Q: What surface of the target does this antibody Fv cover? The target is ADP-ribose pyrophosphatase from Methanocella.

Target sequence: MAVRFIVGCGAIVVGKDKKMLMVRQMVGYWAGRWIFPGGKLEMGETLEAAARREVLEETGCRFETVRQIGAYVSYDPDTTFEKQVVLVYYLGNYSGGTLVVGEGVIDSGWFSVDEIEAMAAKGEVPAILLKVMKDALYDQ

Starting Fv: VH: QVQLVQSGAEVKKPGASVKVSCKAFGYTFTKYAIHWVRQAPGQGLEWVGIIDPDDGDTKYAQKFQGRVTMTRDTSISTAYMELSRLRSDDTAVYYCARTYDDDGSGPLLVWGQGTMVTVSS VL: DIQMTQSPSSVSASVGDRVTIACRASQDIYYLLNWYQQRPGKAPQLLIYAAFALHSGVPSRFSGSGSGTDFTLTINSLQPEDFATYYCQQSFKSPITFGGGTKLEIK

In silico complex, binder last:
Amino acid sequence: MAVRFIVGCGAIVVGKDKKMLMVRQMVGYWAGRWIFPGGKLEMGETLEAAARREVLEETGCRFETVRQIGAYVSYDPDTTFEKQVVLVYYLGNYSGGTLVVGEGVIDSGWFSVDEIEAMAAKGEVPAILLKVMKDALYDQ
Amino acid sequence: QVQLVQSGAEVKKPGASVKVSCKAFGYTFTKYAIHWVRQAPGQGLEWVGIIDPDDGDTKYAQKFQGRVTMTRDTSISTAYMELSRLRSDDTAVYYCARTYDDDGSGPLLVWGQGTMVTVSS
Amino acid sequence: DIQMTQSPSSVSASVGDRVTIACRASQDIYYLLNWYQQRPGKAPQLLIYAAFALHSGVPSRFSGSGSGTDFTLTINSLQPEDFATYYCQQSFKSPITFGGGTKLEIK
Repeated sequence: MAVRFIVGCGAIVVGKDKKMLMVRQMVGYWAGRWIFPGGKLEMGETLEAAARREVLEETGCRFETVRQIGAYVSYDPDTTFEKQVVLVYYLGNYSGGTLVVGEGVIDSGWFSVDEIEAMAAKGEVPAILLKVMKDALYDQ
Repeated sequence: QVQLVQSGAEVKKPGASVKVSCKAFGYTFTKYAIHWVRQAPGQGLEWVGIIDPDDGDTKYAQKFQGRVTMTRDTSISTAYMELSRLRSDDTAVYYCARTYDDDGSGPLLVWGQGTMVTVSS
Repeated sequence: DIQMTQSPSSVSASVGDRVTIACRASQDIYYLLNWYQQRPGKAPQLLIYAAFALHSGVPSRFSGSGSGTDFTLTINSLQPEDFATYYCQQSFKSPITFGGGTKLEIK
């Protein structure tokens, strides 16, 4: 059997003017779309360590954790090898680093909530991530 | 450097089988899926199937079901494609290709040089 | 299965010309469209992924555009080494599928 479950870890990193850090995914199911930075949990990592590592690798940025937002499930039985992705997101405040377009991504930037909502309406941000963002902002 | 090196050209008669090898260099063989894609002379690209080298799981295009078997030997970082009951319209160059992503999706980043299989009386 | 239709099947052009190649998917594939270049006698090589992103080392005269079902590869200043066949390929659903190819011939 191919890998049945993948754990993805990422963060909504809030910076200046309450803009959120995003990356444009290079490959995978969401390639070409804008997502919050994140990637696969590695053996021996904690969930938060994985989120920090992926954010740093993809964007050059660091963050201080505010809280875990939640866990979400993404599943598509029609992919090449059927798999289920568990997505764990943290909310964090930008704490340093110079924004770059890092490993595994084709673009990066800071976007306001309104910009992200408009992007999602055009299919440029996956709908599940709009839910993650709303949970971060409105579910304390 | 990352590369895929395939076995040499084969000439076969109808009804025979052929087994093409694809040896991986420069990366962790079990981390990335291997696709097999063929190209008949003067024609386009046709997907044959995919193998996950980690557990050996496979998916084949419907037209090859029952005639193709994809395997691998992780100890020598080598994938194999065997096509049985050959017929003249199986004459093609057979490529192995590795994905960018480790989940079997994404672009086909690294291609082998191709293996010409000729099926003739 | 998702069918990929390329047009034209061949095109003749001169050095310096702007050339466009179309690819249409039979259903929405979002941005999950790749382009490959195949020179005669060689394996295909990745040119563009995610509909618009240039693979490392690909000259900037190549560009990709589109999303959903309609995609375009553009070469803005055709060079002699661009003589090749070009294939689109979707990676949204299994099985992956290729367009029929577009042969670019230099006048």

A: Mostly loops. VL and the third CDR of VH cover the target's stretch from Met26 to Arg33, while the second CDR of VH and the third of VL meet its loop from Asp76 to Phe81. Numbering runs sequentially along each chain, not by an antibody scheme. Every structure and change in binding here is predicted, not measured. Each mutant is compared with the parent sequence, meaning the best design so far.

Q: VL Leu32 rests against the target's Tyr29 and Ala31. Would leucine 32 to phenylalanine count as affinity maturation?

A: No, predicted affinity erodes sharply. The mutant has no reliable bound pose, so it is only an inference that the ring is too bulky for this spot.

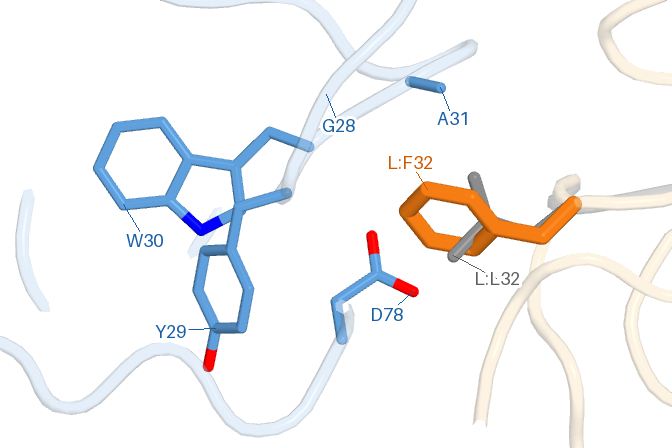
VL leucine 32 to phenylalanine, with the old side chain gray, the new one orange, and target residues including Tyr29 and Ala31 blue. In every panel, a dashed line is a polar contact in that particular model; a bond that most other predictions lack is treated as absent in the text.

Q: VL Phe52 lies against the target's Arg24, Gly32 and Ile106. What is the impact of phenylalanine 52 to tryptophan?

A: Predicted binding strength decreases greatly. The Fv cannot be placed with confidence, perhaps because the larger indole does not fit among those residues.

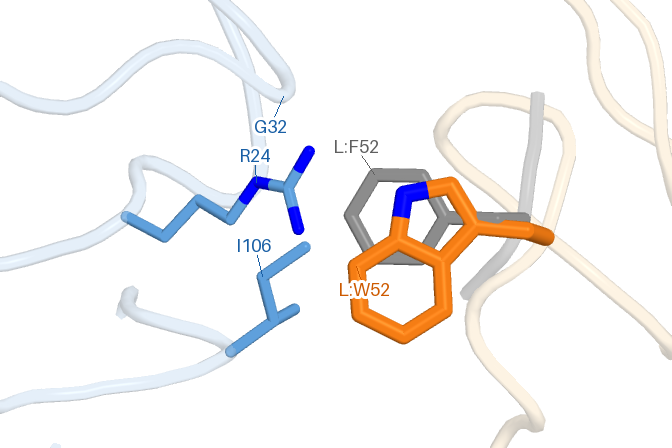
VL phenylalanine 52 to tryptophan, beside target Arg24, Gly32 and Ile106.

Q: VL Tyr49, a framework residue, contacts the target's Met26 and Ile106. In short, what should tyrosine 49 to arginine do?

A: It is expected to diminish binding severely. No trustworthy complex emerges, but a charge is plausibly unwelcome between two hydrophobic side chains.

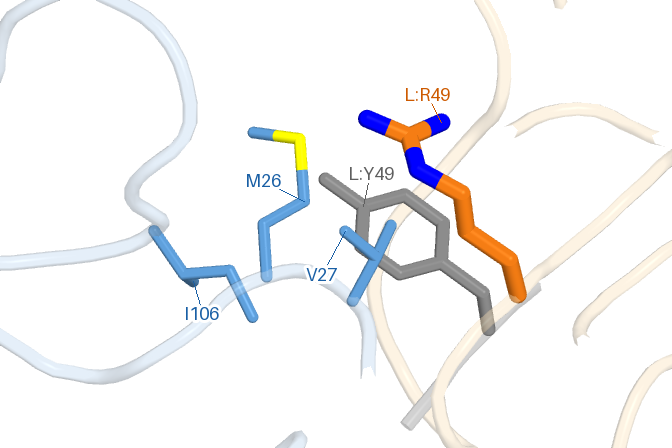
VL tyrosine 49 to arginine, with target Met26, Val27 and Ile106.

Q: Suppose VH proline 107 to isoleucine comes with VL phenylalanine 52 to glutamine. The proline sits on the target's Val27, the phenylalanine on its Arg24, Gly32 and Ile106. What happens?

A: Computed binding decreases steeply, and the pose is uncertain. Two nonpolar contacts are altered at once, so this mutant alone cannot apportion the blame.

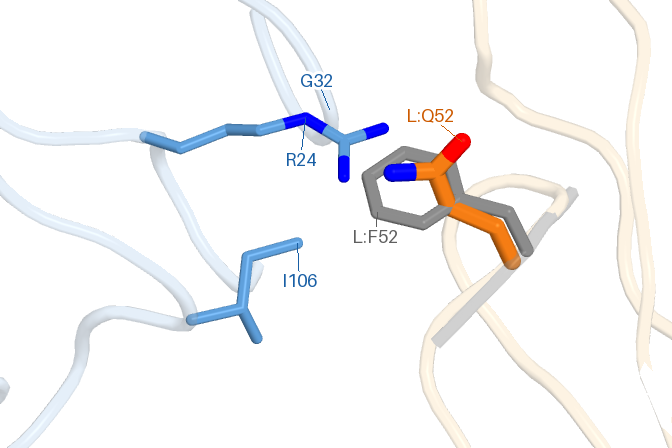
VL phenylalanine 52 to glutamine, near target Arg24, Gly32 and Ile106.

Q: VH Gly104 only grazes the target's Thr80. Is glycine 104 to leucine bad news?

A: Yes, predicted binding suffers. Leucine reaches the target's Phe81, and VH Ser105 gains a hydrogen bond to target Thr80, so the contacts do not explain the loss. The loop may need glycine's flexibility.

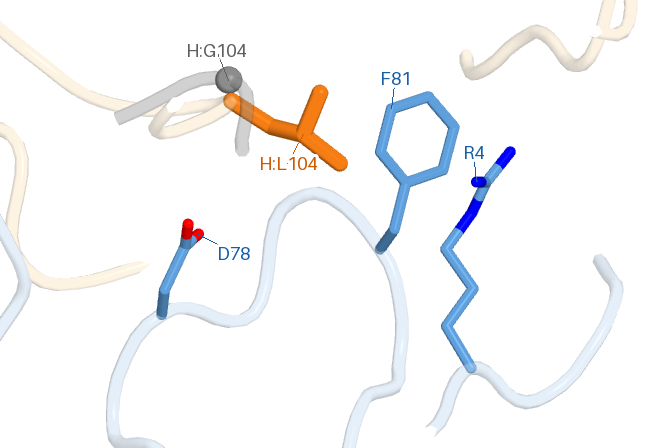
VH glycine 104 to leucine, with target Arg4, Asp78 and Phe81.

Q: VL Tyr31 leans on the target's Gly32 and Arg33. How does tyrosine 31 to valine stack up against the parent sequence?

A: Behind it in predicted binding, with no dependable pose. A short, branched side chain probably cannot cover the surface that the ring does.

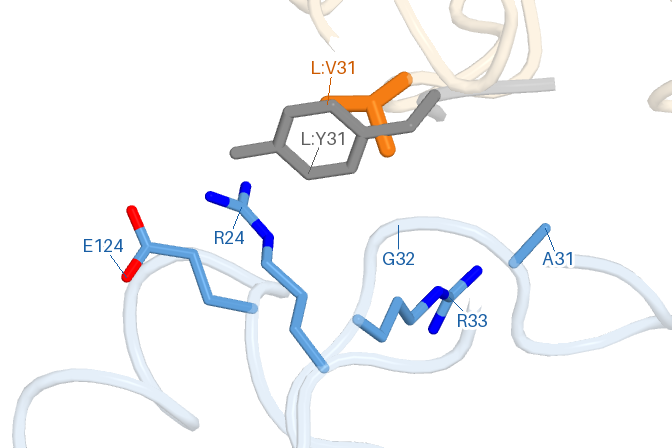
VL tyrosine 31 to valine, near target Arg24, Gly32 and Arg33.

Q: Would VH proline 107 to isoleucine alone, at the contact with target Val27, mature affinity?

A: No, it erodes modelled affinity. Isoleucine finds no stable contact, and other packing goes too: VH Tyr100 with target Met26, VL Phe52 with target Gly32, and VL Ala53 with target Ile106. Proline's rigidity may hold the loop in a shape that seats both chains.

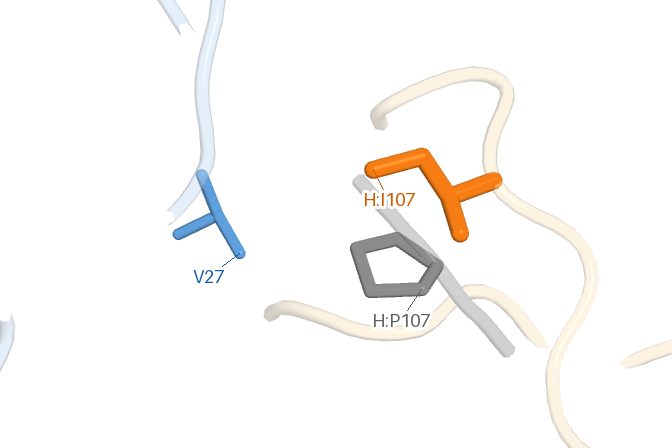
VH proline 107 to isoleucine, beside target Val27.

Q: What is the impact of VH glycine 104 to serine plus VL phenylalanine 52 to tryptophan? The glycine skims target Thr80, and the phenylalanine meets target Arg24, Gly32 and Ile106.

A: Predicted binding strength falls heavily, leaving no credible pose. The tryptophan does that by itself, so little can be learned about the serine.

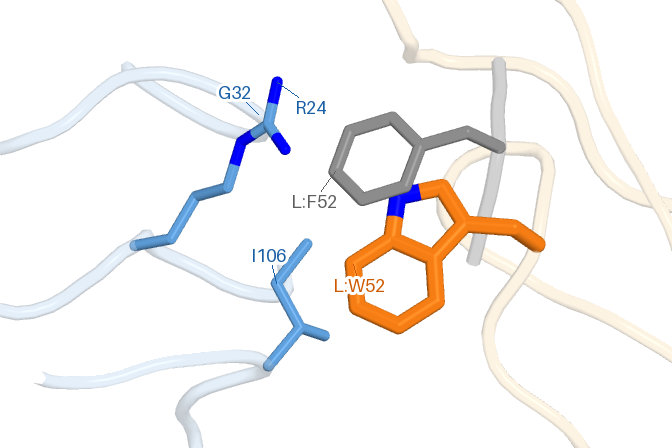
VL phenylalanine 52 to tryptophan, among target Arg24, Gly32 and Ile106.

Q: VH Asp57 presses against the target's Phe81. What is the expected effect of aspartate 57 to serine?

A: It is expected to enhance binding, and this mutant becomes the parent sequence. Serine only brushes the target's Ala2, Arg4 and Phe81, while VL Ala50 and Phe52 lose contact with target Ala31 and Gly32, respectively. Added packing is thus no explanation; the benefit may come from removing a charge that is costly to bury against an aromatic ring.

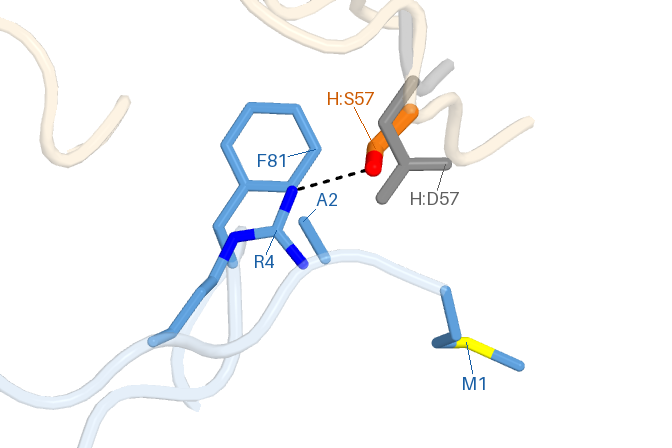
VH aspartate 57 to serine, with target Ala2, Arg4 and Phe81.

Q: VL Leu32 now touches target Ala31, and VL Ser94 shares a backbone-to-backbone hydrogen bond with target Asp78. What happens with leucine 32 to asparagine plus serine 94 to threonine?

A: Predicted binding increases greatly, and both mutations join the parent sequence. Asparagine hydrogen-bonds to the backbone of target Tyr29. Threonine keeps the existing bond, adds another to the Asp78 backbone and nestles against target Thr80. Satisfying backbone groups on both target loops probably helps, though neither mutation can be credited separately.

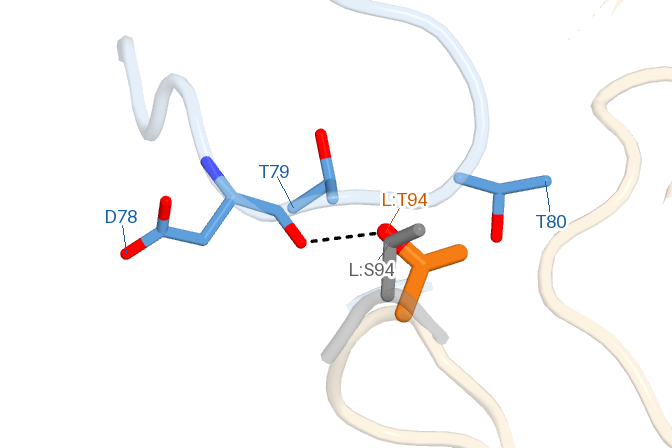
VL serine 94 to threonine, beside target Asp78, Thr79 and Thr80.

Q: VL Tyr30 and Tyr31 both lie on the target's Arg33, and Tyr31 also on its Gly32. Is tyrosine 30 to glutamate with tyrosine 31 to asparagine bad news?

A: Yes, computed binding suffers badly, and no convincing pose remains. Aromatic rings offer arginine a broad packing surface, which these smaller polar side chains presumably cannot replace.

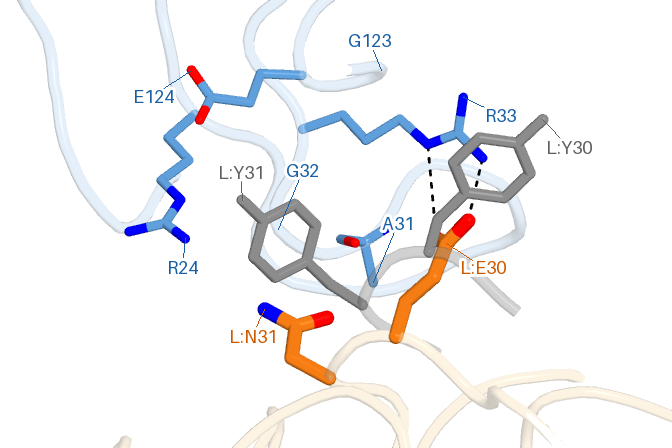
VL tyrosine 30 to glutamate and tyrosine 31 to asparagine, near target Arg24, Gly32 and Arg33.

Q: In the current parent sequence, VH Ser57 contacts target Phe81, and VH Asp103 forms a salt bridge with target Lys83. How does serine 57 to glycine with aspartate 103 to leucine compare?

A: It is predicted to fall behind. Both new residues make only glancing contacts, although VH Lys59 gains a hydrogen bond to the backbone of target Pro77. The lost salt bridge may be responsible, but so may the glycine.

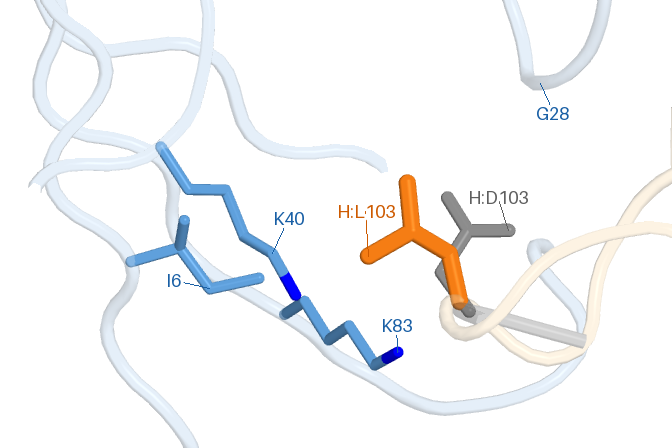
VH aspartate 103 to leucine, with target Ile6, Lys40 and Lys83.

Q: VH Ala33 scarcely reaches the target's Phe81. Would alanine 33 to isoleucine mature affinity?

A: No, predicted affinity stays about flat, and alanine is kept. Isoleucine does pack against Phe81, but that ring already has several VH neighbours, so another may add little.

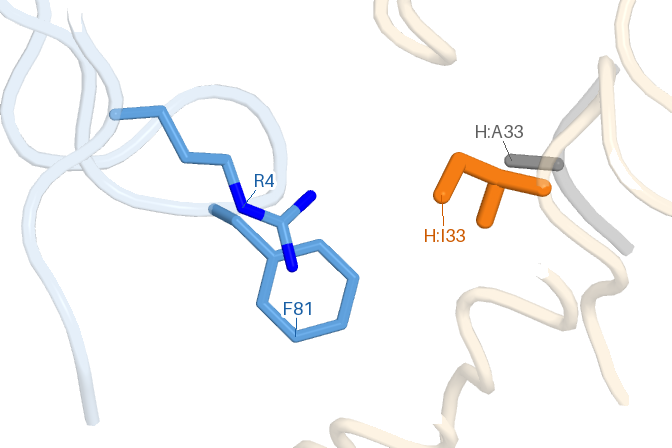
VH alanine 33 to isoleucine, near target Arg4 and Phe81.

Q: VL Tyr49 sits against the target's Met26 and Ile106. What does tyrosine 49 to leucine do to binding strength?

A: Modelled binding strength increases, and this mutant becomes the parent sequence. Leucine keeps only the Met26 contact, while VL Tyr31 gains a hydrogen bond to target Arg24. A compact hydrophobic side chain may let VL settle more favorably, without the charge that arginine brings.

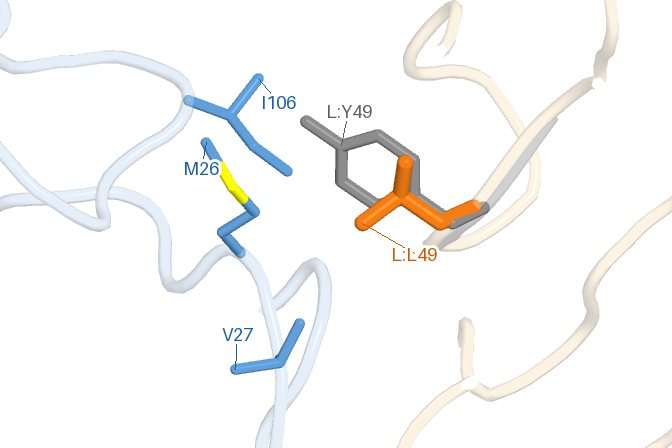
VL tyrosine 49 to leucine, with target Met26, Val27 and Ile106.

Q: VL Tyr31 now bonds to the target's Arg24 as well as covering its Gly32 and Arg33. What should I expect from tyrosine 31 to leucine?

A: It is expected to diminish binding greatly. Leucine retains only Gly32, and VL Asn32 loses its bond to target Tyr29. Taken with the valine mutant, this suggests that an aliphatic side chain cannot stand in for tyrosine's ring and hydroxyl.

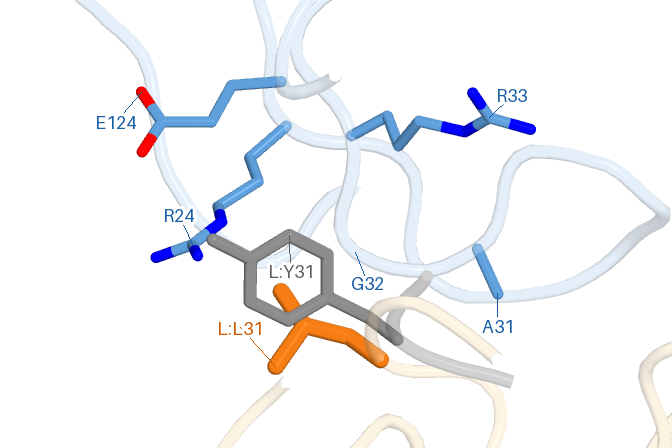
VL tyrosine 31 to leucine, beside target Arg24, Gly32 and Arg33.

Q: VH Ala33 is still at the fringe of target Phe81. What happens if alanine 33 to isoleucine goes into this parent sequence?

A: Predicted binding more or less stays put, so the mutation is not carried forward. Isoleucine again meets Phe81, and again the extra contact appears to bring no net benefit.

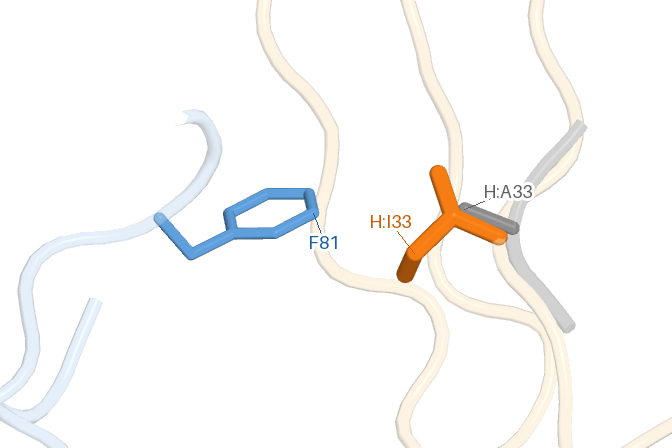
VH alanine 33 to isoleucine, next to target Phe81.

Q: VL Tyr30 rests on target Arg33, and VL Phe92 on target Tyr29. Is tyrosine 30 to glutamate plus phenylalanine 92 to tyrosine bad news?

A: Yes, predicted binding suffers severely. Glutamate forms a salt bridge with Arg33, but the new tyrosine leaves Tyr29 and merely brushes target Asp78. VL Tyr31 loses its hold on target Arg24 and Arg33, and VL Asn32 its bond to Tyr29. One ion pair apparently cannot repay that disruption, whichever mutation causes it.

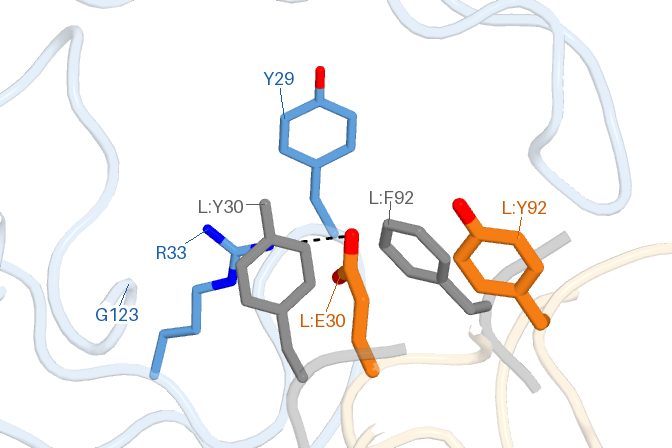
VL tyrosine 30 to glutamate and phenylalanine 92 to tyrosine, with target Tyr29 and Arg33.

Q: Which design comes out best overall?

A: The one carrying VH aspartate 57 to serine, with VL leucine 32 to asparagine, tyrosine 49 to leucine and serine 94 to threonine. It is predicted to bind far better than the starting Fv, and its interface is modelled with confidence.

Its sequence: VH: QVQLVQSGAEVKKPGASVKVSCKAFGYTFTKYAIHWVRQAPGQGLEWVGIIDPDDGSTKYAQKFQGRVTMTRDTSISTAYMELSRLRSDDTAVYYCARTYDDDGSGPLLVWGQGTMVTVSS VL: DIQMTQSPSSVSASVGDRVTIACRASQDIYYNLNWYQQRPGKAPQLLILAAFALHSGVPSRFSGSGSGTDFTLTINSLQPEDFATYYCQQSFKTPITFGGGTKLEIK

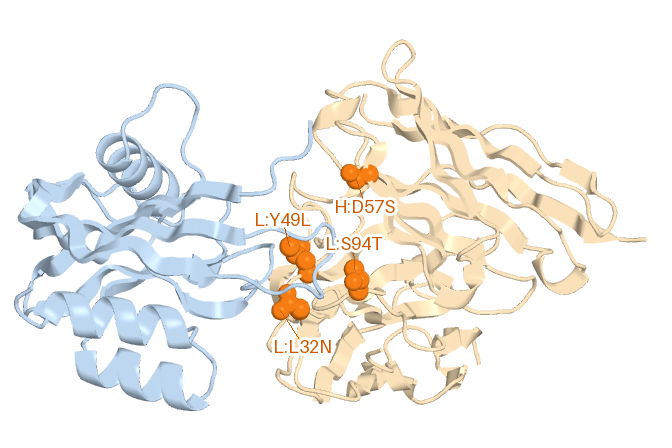
The whole final complex, with the target pale blue, the Fv pale orange, and side chains that differ from the start as orange spheres.

Q: So what does this target want from a binder?

A: The predictions favor aromatic cover from VL: Tyr30 and Tyr31 on target Arg33, Phe52 on target Arg24 and Ile106, and Phe92 on target Tyr29. Single mutations support this for Tyr31 and Phe52. They also favor small polar side chains that bond to the target's backbone, namely VL Asn32 and Thr94 as a pair, and a compact hydrophobic residue at VL 49 against target Met26.

In VH, they favor a small, neutral serine at 57 beside target Phe81, and keeping Gly104 and Pro107, probably for loop shape. Salt bridges from VH Asp102 to target Lys40, and from VL Lys93 to target Asp76 and Asp78, also feature in the modelled interface, though no mutant probes them.

The predictions argue against larger rings at VL 32 and 52, arginine at VL 49, aliphatic replacements for VL Tyr31, and gaining one contact at the cost of the hydrogen bonds and packing around it.